Scientist: One arginine on a target helix has loops from both chains of our antibody Fv gathered around it. The target is the Pathogenicity locus protein from Oscillospiraceae, or possibly one domain of it.

Its sequence is: MPALTKAQRAMMSKNKDDLKLTALPGIGPRIGKYLNDVGFYRVGDLKGENAEDLYARNNVIRGFEDDPCFLYVFRMAIYFAEHDVQDPELLQWWRWRRPDEGPQGEKHTEE

The starting Fv is: VH: QVQLVQSGAEVKKPGASVKVSCKASGYTSDSDAMHWVRQAPGQGLEWMGYIPAYDGGTKYNEKFKGKATMTSDTSASTAYMELSSLRSDDTAVYYCARSDVFERPFEYWGQGTTVTVSS VL: DIVMTQSPSTLSASVGDRVTITCKASQSVDEFLAWYQQKPGKAPKLLISDADTLQSGVPSRFSGSGSGTEFTLTISSLQPDDFATYFCQQDNRYPFTFGQGTKLEIK

A model of the two together, with the target as the first chain:
């Protein structure tokens, strides 16, 4: 069998609440640290959280408005934490960009 | 291991265009991005922009908007950078480099493509 | 754009010396600073990420430190293979920017 992707391994976990944040696709040590800095260490800690609030709190800690791609990753991570079963397509962080949000934070009418 | 192999050196006249390719082999990830970096002779490094491996928008350094166009063929694991309206000060080595979009250090680099613009 | 300023621009040293290269950022980049080594005719090679994280396969004589606006790269005992140009790069905000480089030459 081909090797499982990071997303596939996370989806198959028997105890998703205890997963380290870095087990989620798109979350490496840097994003993991950002989430730690705002008080989150395991996937289950994200249940009931608001991505825009996490993004705003992160921006306060960093001292400037960070790239909106971090907001997209926070949306995906909360979705994962709040569902027992995930749609694999929704574990692609860029799908959490709203139509009026661009990779540069500018509004766009097309993709 | 990830390897990045770039197309060969190019000699062009002012006003022409050039398209440099960068083929990746080895491990890939949804968070991969291909960056392009310029180094003029005897000069430092300038980040030109990146194109992500996923379906999303390219990000350009404003200095190179209108000069550089970055595209990719994900089925061929190949990124492209086209320079238009070449001038002699576009003479440089152009590197592709791969990172994770979020973790950001350029862990893998292509060998570089020398573009020479002269009359 | 965040301006990265390295010092010195050129450094002459002997094998066995301890050398230190400094990188200053025009505004805080937190710990998000990388160091690259480049030899003539070759692509840069990543040495250090996130100010102090040594990349796999890089000799332990290399180390990095700093946060905010001031960073250092240290080579504890210079080897013949270490004569090269070194660049810092911030990757905290777009556009990513490099220092102007430090050429480390044999004395």
């Amino acid at each position: 069998m081909p090797a499982l992707t990071k997303a596939q391994r996370a989806m198959m976990s028997k105890n998703k609440d205890d997963l380290k944040l870095t087990a989620l696709p798109g979350i490496g040590p840097r994003i993991g640290k950002y989430l730690n800095d705002v008080g989150f260490y395991r996937v289950g800690d994200l249940k009931g959280e608001n991505a825009e609030d996490l993004y705003a709190r992160n921006n306060v800690i960093r001292g400037f408005e960070d790239d909106p791609c971090f907001l997209y990753v926070f949306r995906m991570a909360i979705y994962f934490a709040e569902h027992d079963v995930q749609d694999p397509e929704l574990l692609q962080w860029w799908r959490w960009r709203r139509p009026d949000e661009g990779p540069q934070g500018e509004k766009h009418t097309e993709e | 291991q990830v390897q990045l192999v770039q197309s060969g050196a190019e000699v062009k006249k002012p006003g022409a265009s050039v398209k440099v390719s960068c083929k990746a082999s080895g491990y890939t990830s949804d968070s991969d991005a291909m960056h392009w970096v310029r180094q003029a002779p005897g000069q430092g490094l300038e980040w030109m922009g990146y194109i992500p491996a996923y379906d999303g928008g390219t990000k350009y350094n404003e200095k190179f908007k209108g000069k550089a166009t970055m595209t990719s063929d994900t089925s061929a694991s190949t990124a492209y950078m086209e320079l238009s309206s070449l001038r002699s000060d576009d003479t440089a080595v152009y590197y592709c480099a791969r990172s994770d979009v979020f973790e950001r250090p350029f862990e893998y680099w292509g060998q570089g493509t020398t573009v020479t613009v002269s009359s | 754009d965040i301006v990265m300023t390295q010092s010195p621009s050129t450094l002459s040293a002997s094998v066995g010396d301890r050398v230190t290269i400094t990188c200053k950022a025009s505004q805080s980049v937190d710990e998000f600073l990388a160091w690259y080594q480049q030899k003539p005719g070759k692509a840069p090679k990543l040495l250090i990420s996130d100010a102090d994280t040594l990349q796999s396969g890089v000799p332990s004589r290399f180390s990095g430190s700093g946060s905010g606006t001031e960073f250092t790269l240290t080579i504890s005992s210079l080897q013949p293979d270490d004569f090269a140009t070194y660049f810092c790069q911030q990757d905290n905000r777009y556009p990513f920017t490099f220092g102007q480089g430090t050429k480390l030459e044999i004395k």

What surrounds that arginine?

Colleague: It is R30, numbering sequentially along each chain, with H: and L: for the binder's heavy and light chains and no prefix for the target. R30 forms salt bridges with L:D50 and L:D91 and hydrogen bonds with H:E103. Nearby, H:F102 nestles among I31, C69, F70, V73 and W93. All structures and outcomes here are computed, not measured.

Scientist: With the starting design as the current lead, what does L:E31W in CDR-L1 do?

Colleague: It is predicted to diminish binding sharply. The glutamate only grazes K33, yet with tryptophan the model cannot place the Fv reliably. A bulky neutral ring may suit that lysine's surroundings less than an acid does.

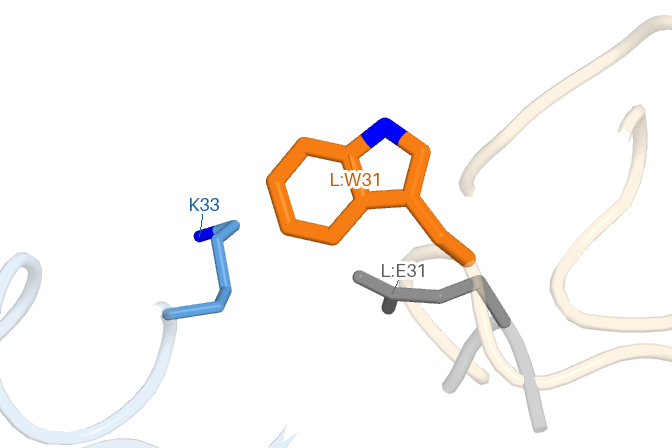
L:E31W beside K33, with the old side chain in gray, the new one in orange and the target in blue. The close-ups each come from a single predicted structure, whose polar contacts are dashed; a bond that most other predictions lack is treated as absent in the text.

Scientist: And the swap H:R104V, in CDR-H3?

Colleague: It ranks lower. The arginine rests against R30 and F70, despite sharing R30's positive charge. Valine removes that repulsion but leaves the binding arrangement uncertain, so the arginine's reach or charge may be worth more than the repulsion costs.

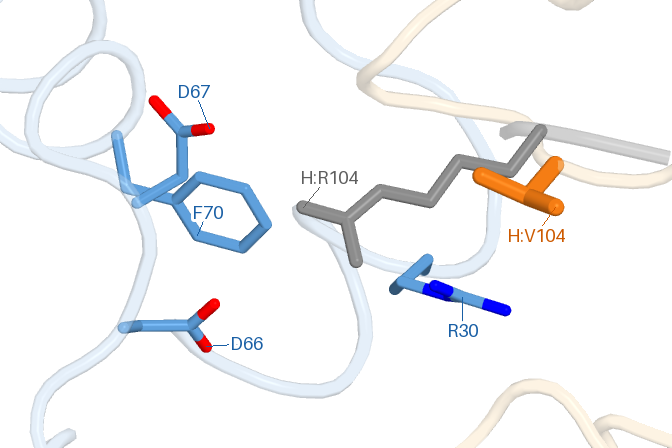
H:R104V with target residues R30, D66, D67 and F70.

Scientist: What about H:R104Q together with H:D55G in CDR-H2?

Colleague: That pair is expected to reduce affinity. Glutamine stays against R30 but loses F70. The Fv shifts, position H:55 trades faint contacts with W94 and R97 for faint ones with C69, G102 and P103, and H:S31 comes to rest on W93. Neither swap can be blamed alone.

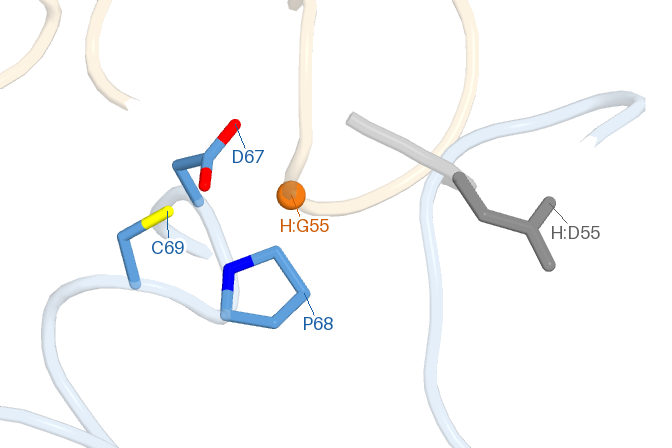
H:D55G near D67, P68 and C69, with the old binder superimposed on the new pose.

Scientist: Suppose H:G57V, in CDR-H2, comes with H:R104D.

Colleague: The design is far less likely to bind, by the model. The glycine lightly brushes R97 and P103 and the arginine lies on R30 and F70, but the variant has no dependable structure to compare. Valine could strain the loop, and aspartate both shortens the side chain and reverses its charge.

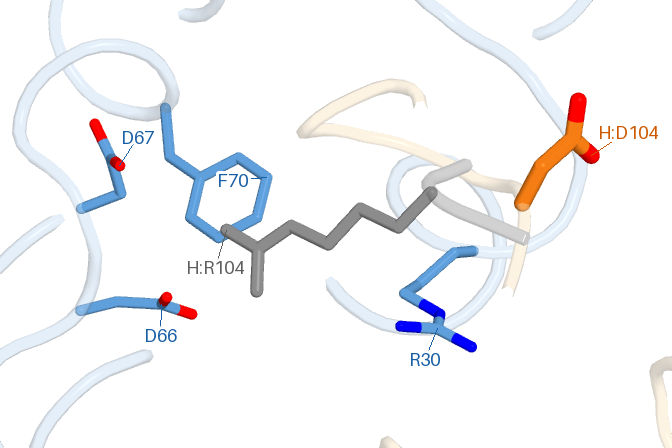
H:R104D with R30, D66, D67 and F70 of the target.

Scientist: How does L:F32M in CDR-L1 fare?

Colleague: It is predicted to be neutral, so the current lead stays. Methionine lies against R30 and Y34 as phenylalanine does, although the Fv shifts and L:N92 loses its hydrogen bond to R62. A flexible nonpolar chain can apparently stand in for the ring.

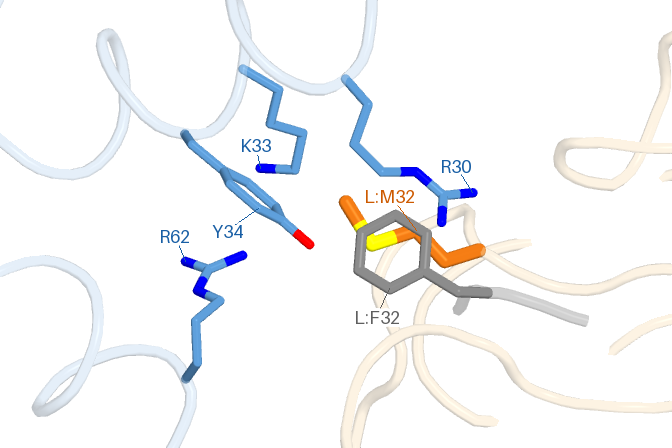
L:F32M among R30, K33, Y34 and R62.

Scientist: The next step combines H:R104Y and L:F32I. What happens?

Colleague: The combination ranks lower. Both original residues flank R30, one also reaching F70 and the other Y34, and no trustworthy complex emerges without them. Tyrosine's lack of charge or isoleucine's branched shape could be responsible.

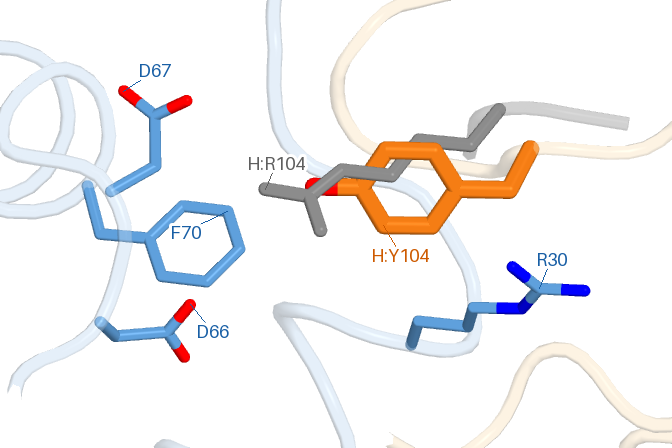
H:R104Y alongside R30, D66, D67 and F70.

Scientist: And L:F32Q with L:D91W, in CDR-L3?

Colleague: They are predicted to be deleterious together. In the current lead, L:F32 covers R30 and Y34, while L:D91 holds R30 by a salt bridge and a backbone hydrogen bond. The new contacts are uncertain. Glutamine may be too polar for its spot, or tryptophan may crowd R30.

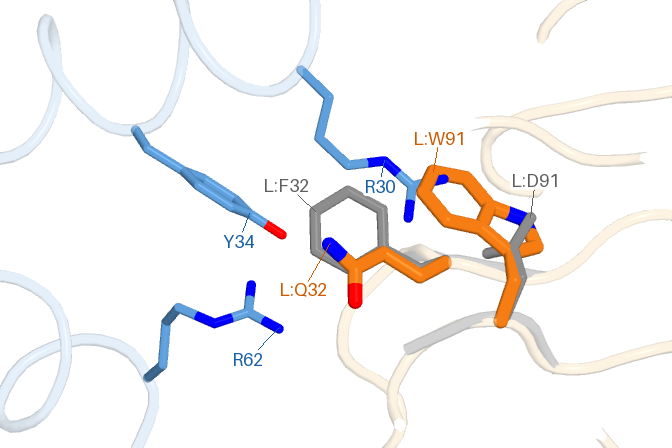
L:F32Q and L:D91W near R30, Y34 and R62, with the variant overlaid on the earlier design's pose.

Scientist: What does H:R104D do by itself?

Colleague: It is expected to reduce affinity. An acid beside R30 sounds attractive, but aspartate is probably too short to cover R30 and F70, and the nearby D66 and D67 could repel it. The model finds no convincing placement. The earlier pairing with H:G57V falls further, suggesting that valine adds its own penalty there.

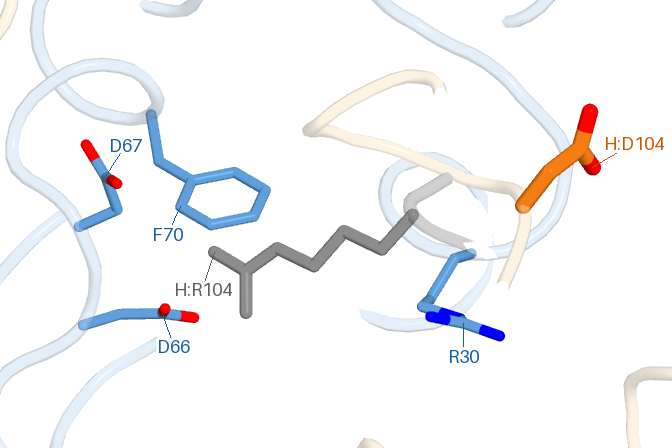
The single swap H:R104D with R30, D66, D67 and F70.

Scientist: What about H:D30L in CDR-H1, together with L:D91I?

Colleague: This step is predicted to boost binding, and both swaps enter the current lead. Leucine reaches W93 and W94, where aspartate meets only W94. L:I91 gives up the salt bridge to R30 but keeps the backbone hydrogen bond. As the Fv shifts, L:Y94 meets F64, L:N92 loses its bond to R62, and L:D30 approaches the similarly charged D37. A nonpolar chain against two tryptophans is a plausible gain, though the swaps' effects cannot be separated.

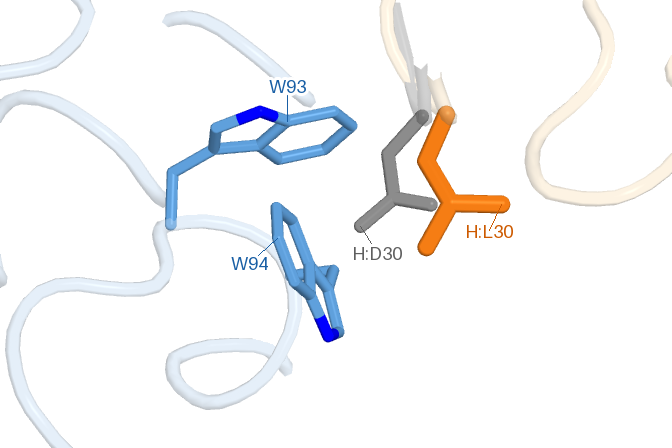
H:D30L beside W93 and W94, with the old binder superimposed on the new pose.

Scientist: And H:P52A, in CDR-H2?

Colleague: It ranks far higher and is carried forward. Neither proline nor alanine has a lasting contact with the target, but elsewhere H:S31 gains a hydrogen bond to W93, H:Y54 settles on C69, and H:E103 gains a backbone hydrogen bond to R30. The close approach of L:D30 to D37 disappears, as does a bond from L:R93 to the R62 backbone. Removing proline's rigid ring may let the loops seat better.

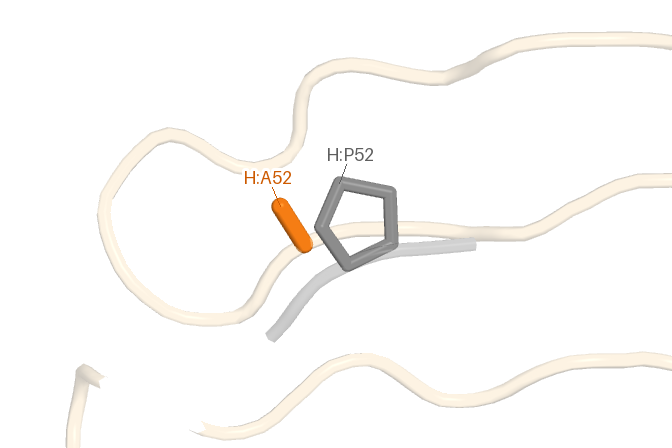
H:P52A, with no target residue near enough to be drawn.

Scientist: What comes of H:D55L plus L:Y94R in CDR-L3?

Colleague: Affinity is expected to drop steeply. In the current lead, H:D55 rests on P103, and L:Y94 lies against D67 and hydrogen bonds to it. Arginine could in principle pair with D67, but the modelled complex is too uncertain to show that, and either swap could be at fault.

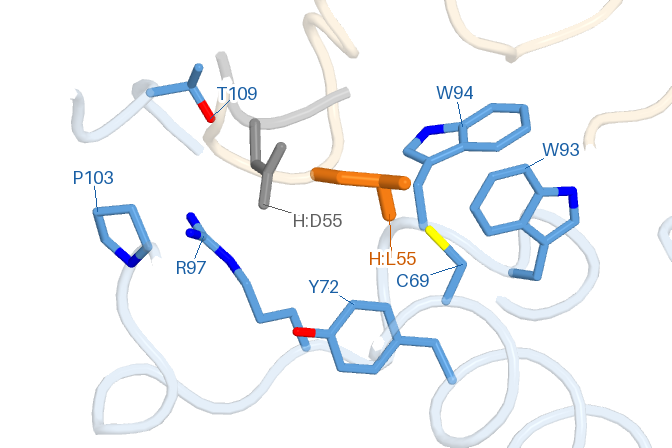
H:D55L with C69, Y72, W93, W94, R97, P103 and T109.

Scientist: How about H:D55F alone?

Colleague: By the model, it is much less likely to bind. The aspartate's contact with P103 gives way to an unsettled complex. This spot may need a small polar residue, either to shape the loop or to complement the nearby R97.

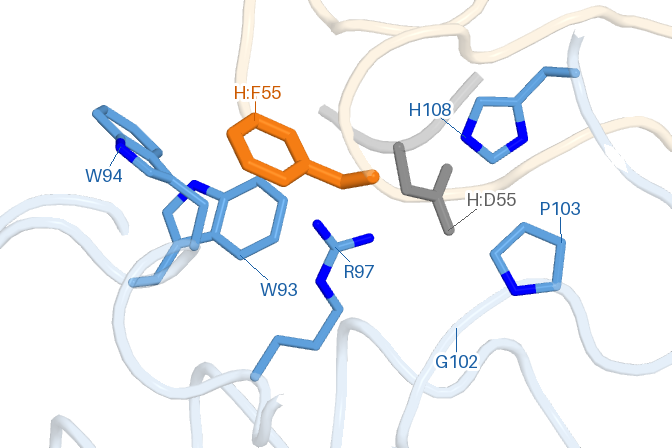
H:D55F near W93, W94, R97 and P103, with the variant overlaid on the earlier design's pose.

Scientist: And H:D55Q paired with L:F32H?

Colleague: That is predicted to be strongly deleterious. It replaces the aspartate on P103 and a phenylalanine that now spans R30, K33 and Y34, and the new contacts cannot be read reliably. Glutamine is longer and uncharged, and histidine offers a smaller, more polar ring; either difference might matter.

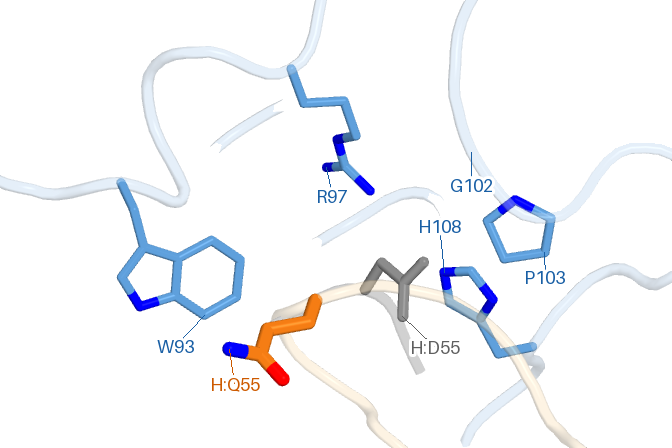
H:D55Q near W93, R97, G102, P103 and H108, with the variant placed on the earlier design's pose.

Scientist: What does H:T58H do in CDR-H2?

Colleague: It ranks lower. Neither residue engages the target steadily, so the effect looks indirect. H:K59 and L:R93 gain hydrogen bonds to the backbones of E65 and R62, respectively, but H:S31 loses its bond to W93 and L:D30 again nears D37. Those costs may outweigh the gains.

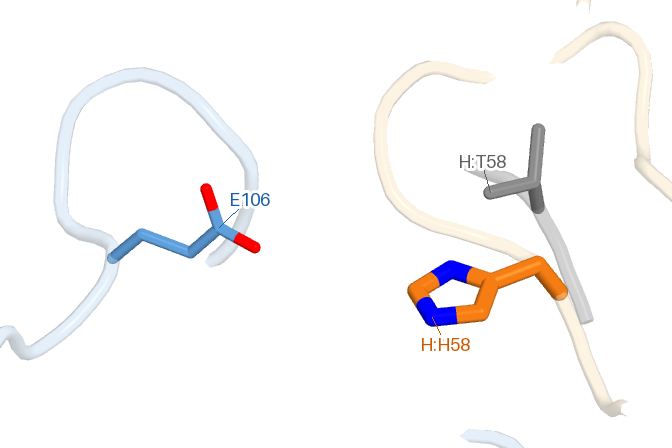
H:T58H with target residue E106.

Scientist: Back in CDR-L1, what about L:E31D?

Colleague: It is predicted to diminish binding greatly. Glutamate now lies against K33, whereas aspartate, one carbon shorter, hardly reaches it. The charge is unchanged, so length appears to matter, although this one weakened contact may not explain so large a fall.

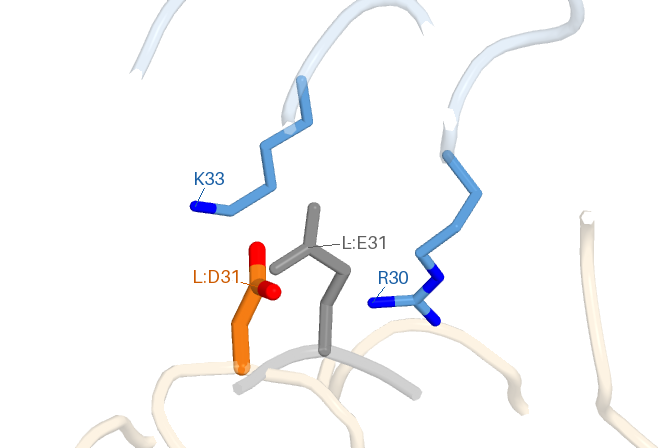
L:E31D beside R30 and K33.

Scientist: And H:P105R, in CDR-H3?

Colleague: This swap is expected to enhance affinity, and it joins the current lead. Neither proline nor arginine makes a sustained target contact, and the only change elsewhere is that H:E103 leaves P29. The contacts do not explain the gain; altered loop flexibility is one possibility.

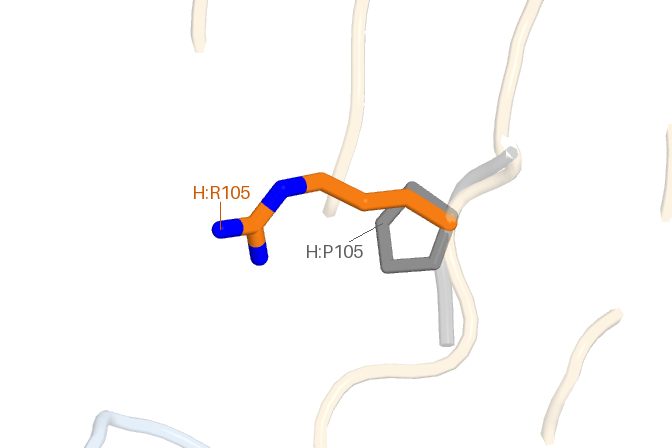
H:P105R, with no target residue within drawing range.

Scientist: How does L:N92H in CDR-L3 compare?

Colleague: It ranks about level, and the current lead stands. Asparagine skims R30 and F64, while histidine sits more fully on F64. That added ring contact seems to bring no net benefit.

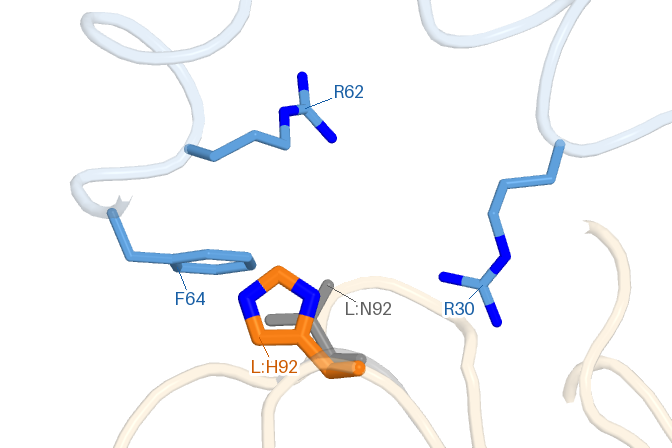
L:N92H with R30, R62 and F64.

Scientist: What about H:L30P in CDR-H1?

Colleague: The prediction is neutral, so leucine stays. Both residues lean on W94, which suggests that either nonpolar side chain can provide this contact.

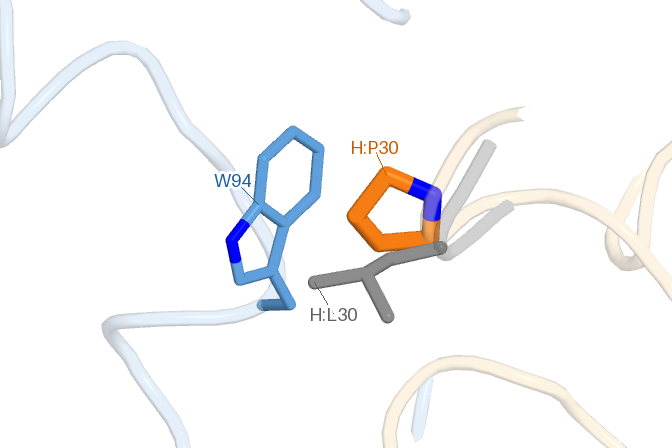
H:L30P beside W94.

Scientist: Which design is best overall?

Colleague: The one carrying H:D30L, H:P52A, H:P105R and L:D91I. It ranks far higher than the start, and its interface is predicted with confidence.

Its sequence is: VH: QVQLVQSGAEVKKPGASVKVSCKASGYTSLSDAMHWVRQAPGQGLEWMGYIAAYDGGTKYNEKFKGKATMTSDTSASTAYMELSSLRSDDTAVYYCARSDVFERRFEYWGQGTTVTVSS VL: DIVMTQSPSTLSASVGDRVTITCKASQSVDEFLAWYQQKPGKAPKLLISDADTLQSGVPSRFSGSGSGTEFTLTISSLQPDDFATYFCQQINRYPFTFGQGTKLEIK

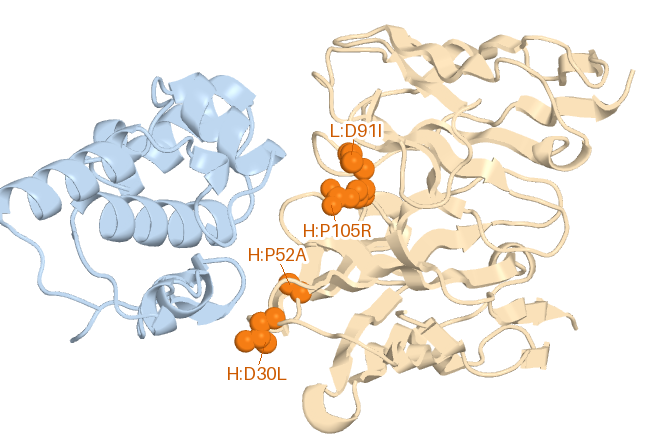
The whole final complex, with the target in pale blue, the binder in pale orange and the side chains that differ from the start as orange spheres.

Scientist: So what does this target want from a binder?

Colleague: The predictions favor enclosing R30 with backbone hydrogen bonds from H:F102, H:E103 and L:I91, plus a nonpolar side chain at L:32, where phenylalanine and methionine rank alike in the starting design. A salt bridge from L:91 appears dispensable. On the hydrophobic patch around C69, F70, W93 and W94, the best design places the aromatic H:F102 and H:Y54, neither of them varied, with H:V101, a hydrogen bond from H:S31, and leucine at H:30, where proline also serves.

Around that core, they favor glutamate at L:31 to reach K33, aspartate at H:55 against P103, and arginine at H:104, which in the final model bridges to D66 and D67, perhaps offsetting its closeness to R30. H:Y50 and L:Y94 also hydrogen bond to D67, and L:D30 pairs with R62. Behind the contact surface, alanine at H:52 and arginine at H:105 are preferred to proline.

The predictions argue against shortening L:E31 or making it a bulky aromatic, putting a large hydrophobic residue at H:55 or histidine at H:58, and removing H:R104 merely because it sits beside another positive charge.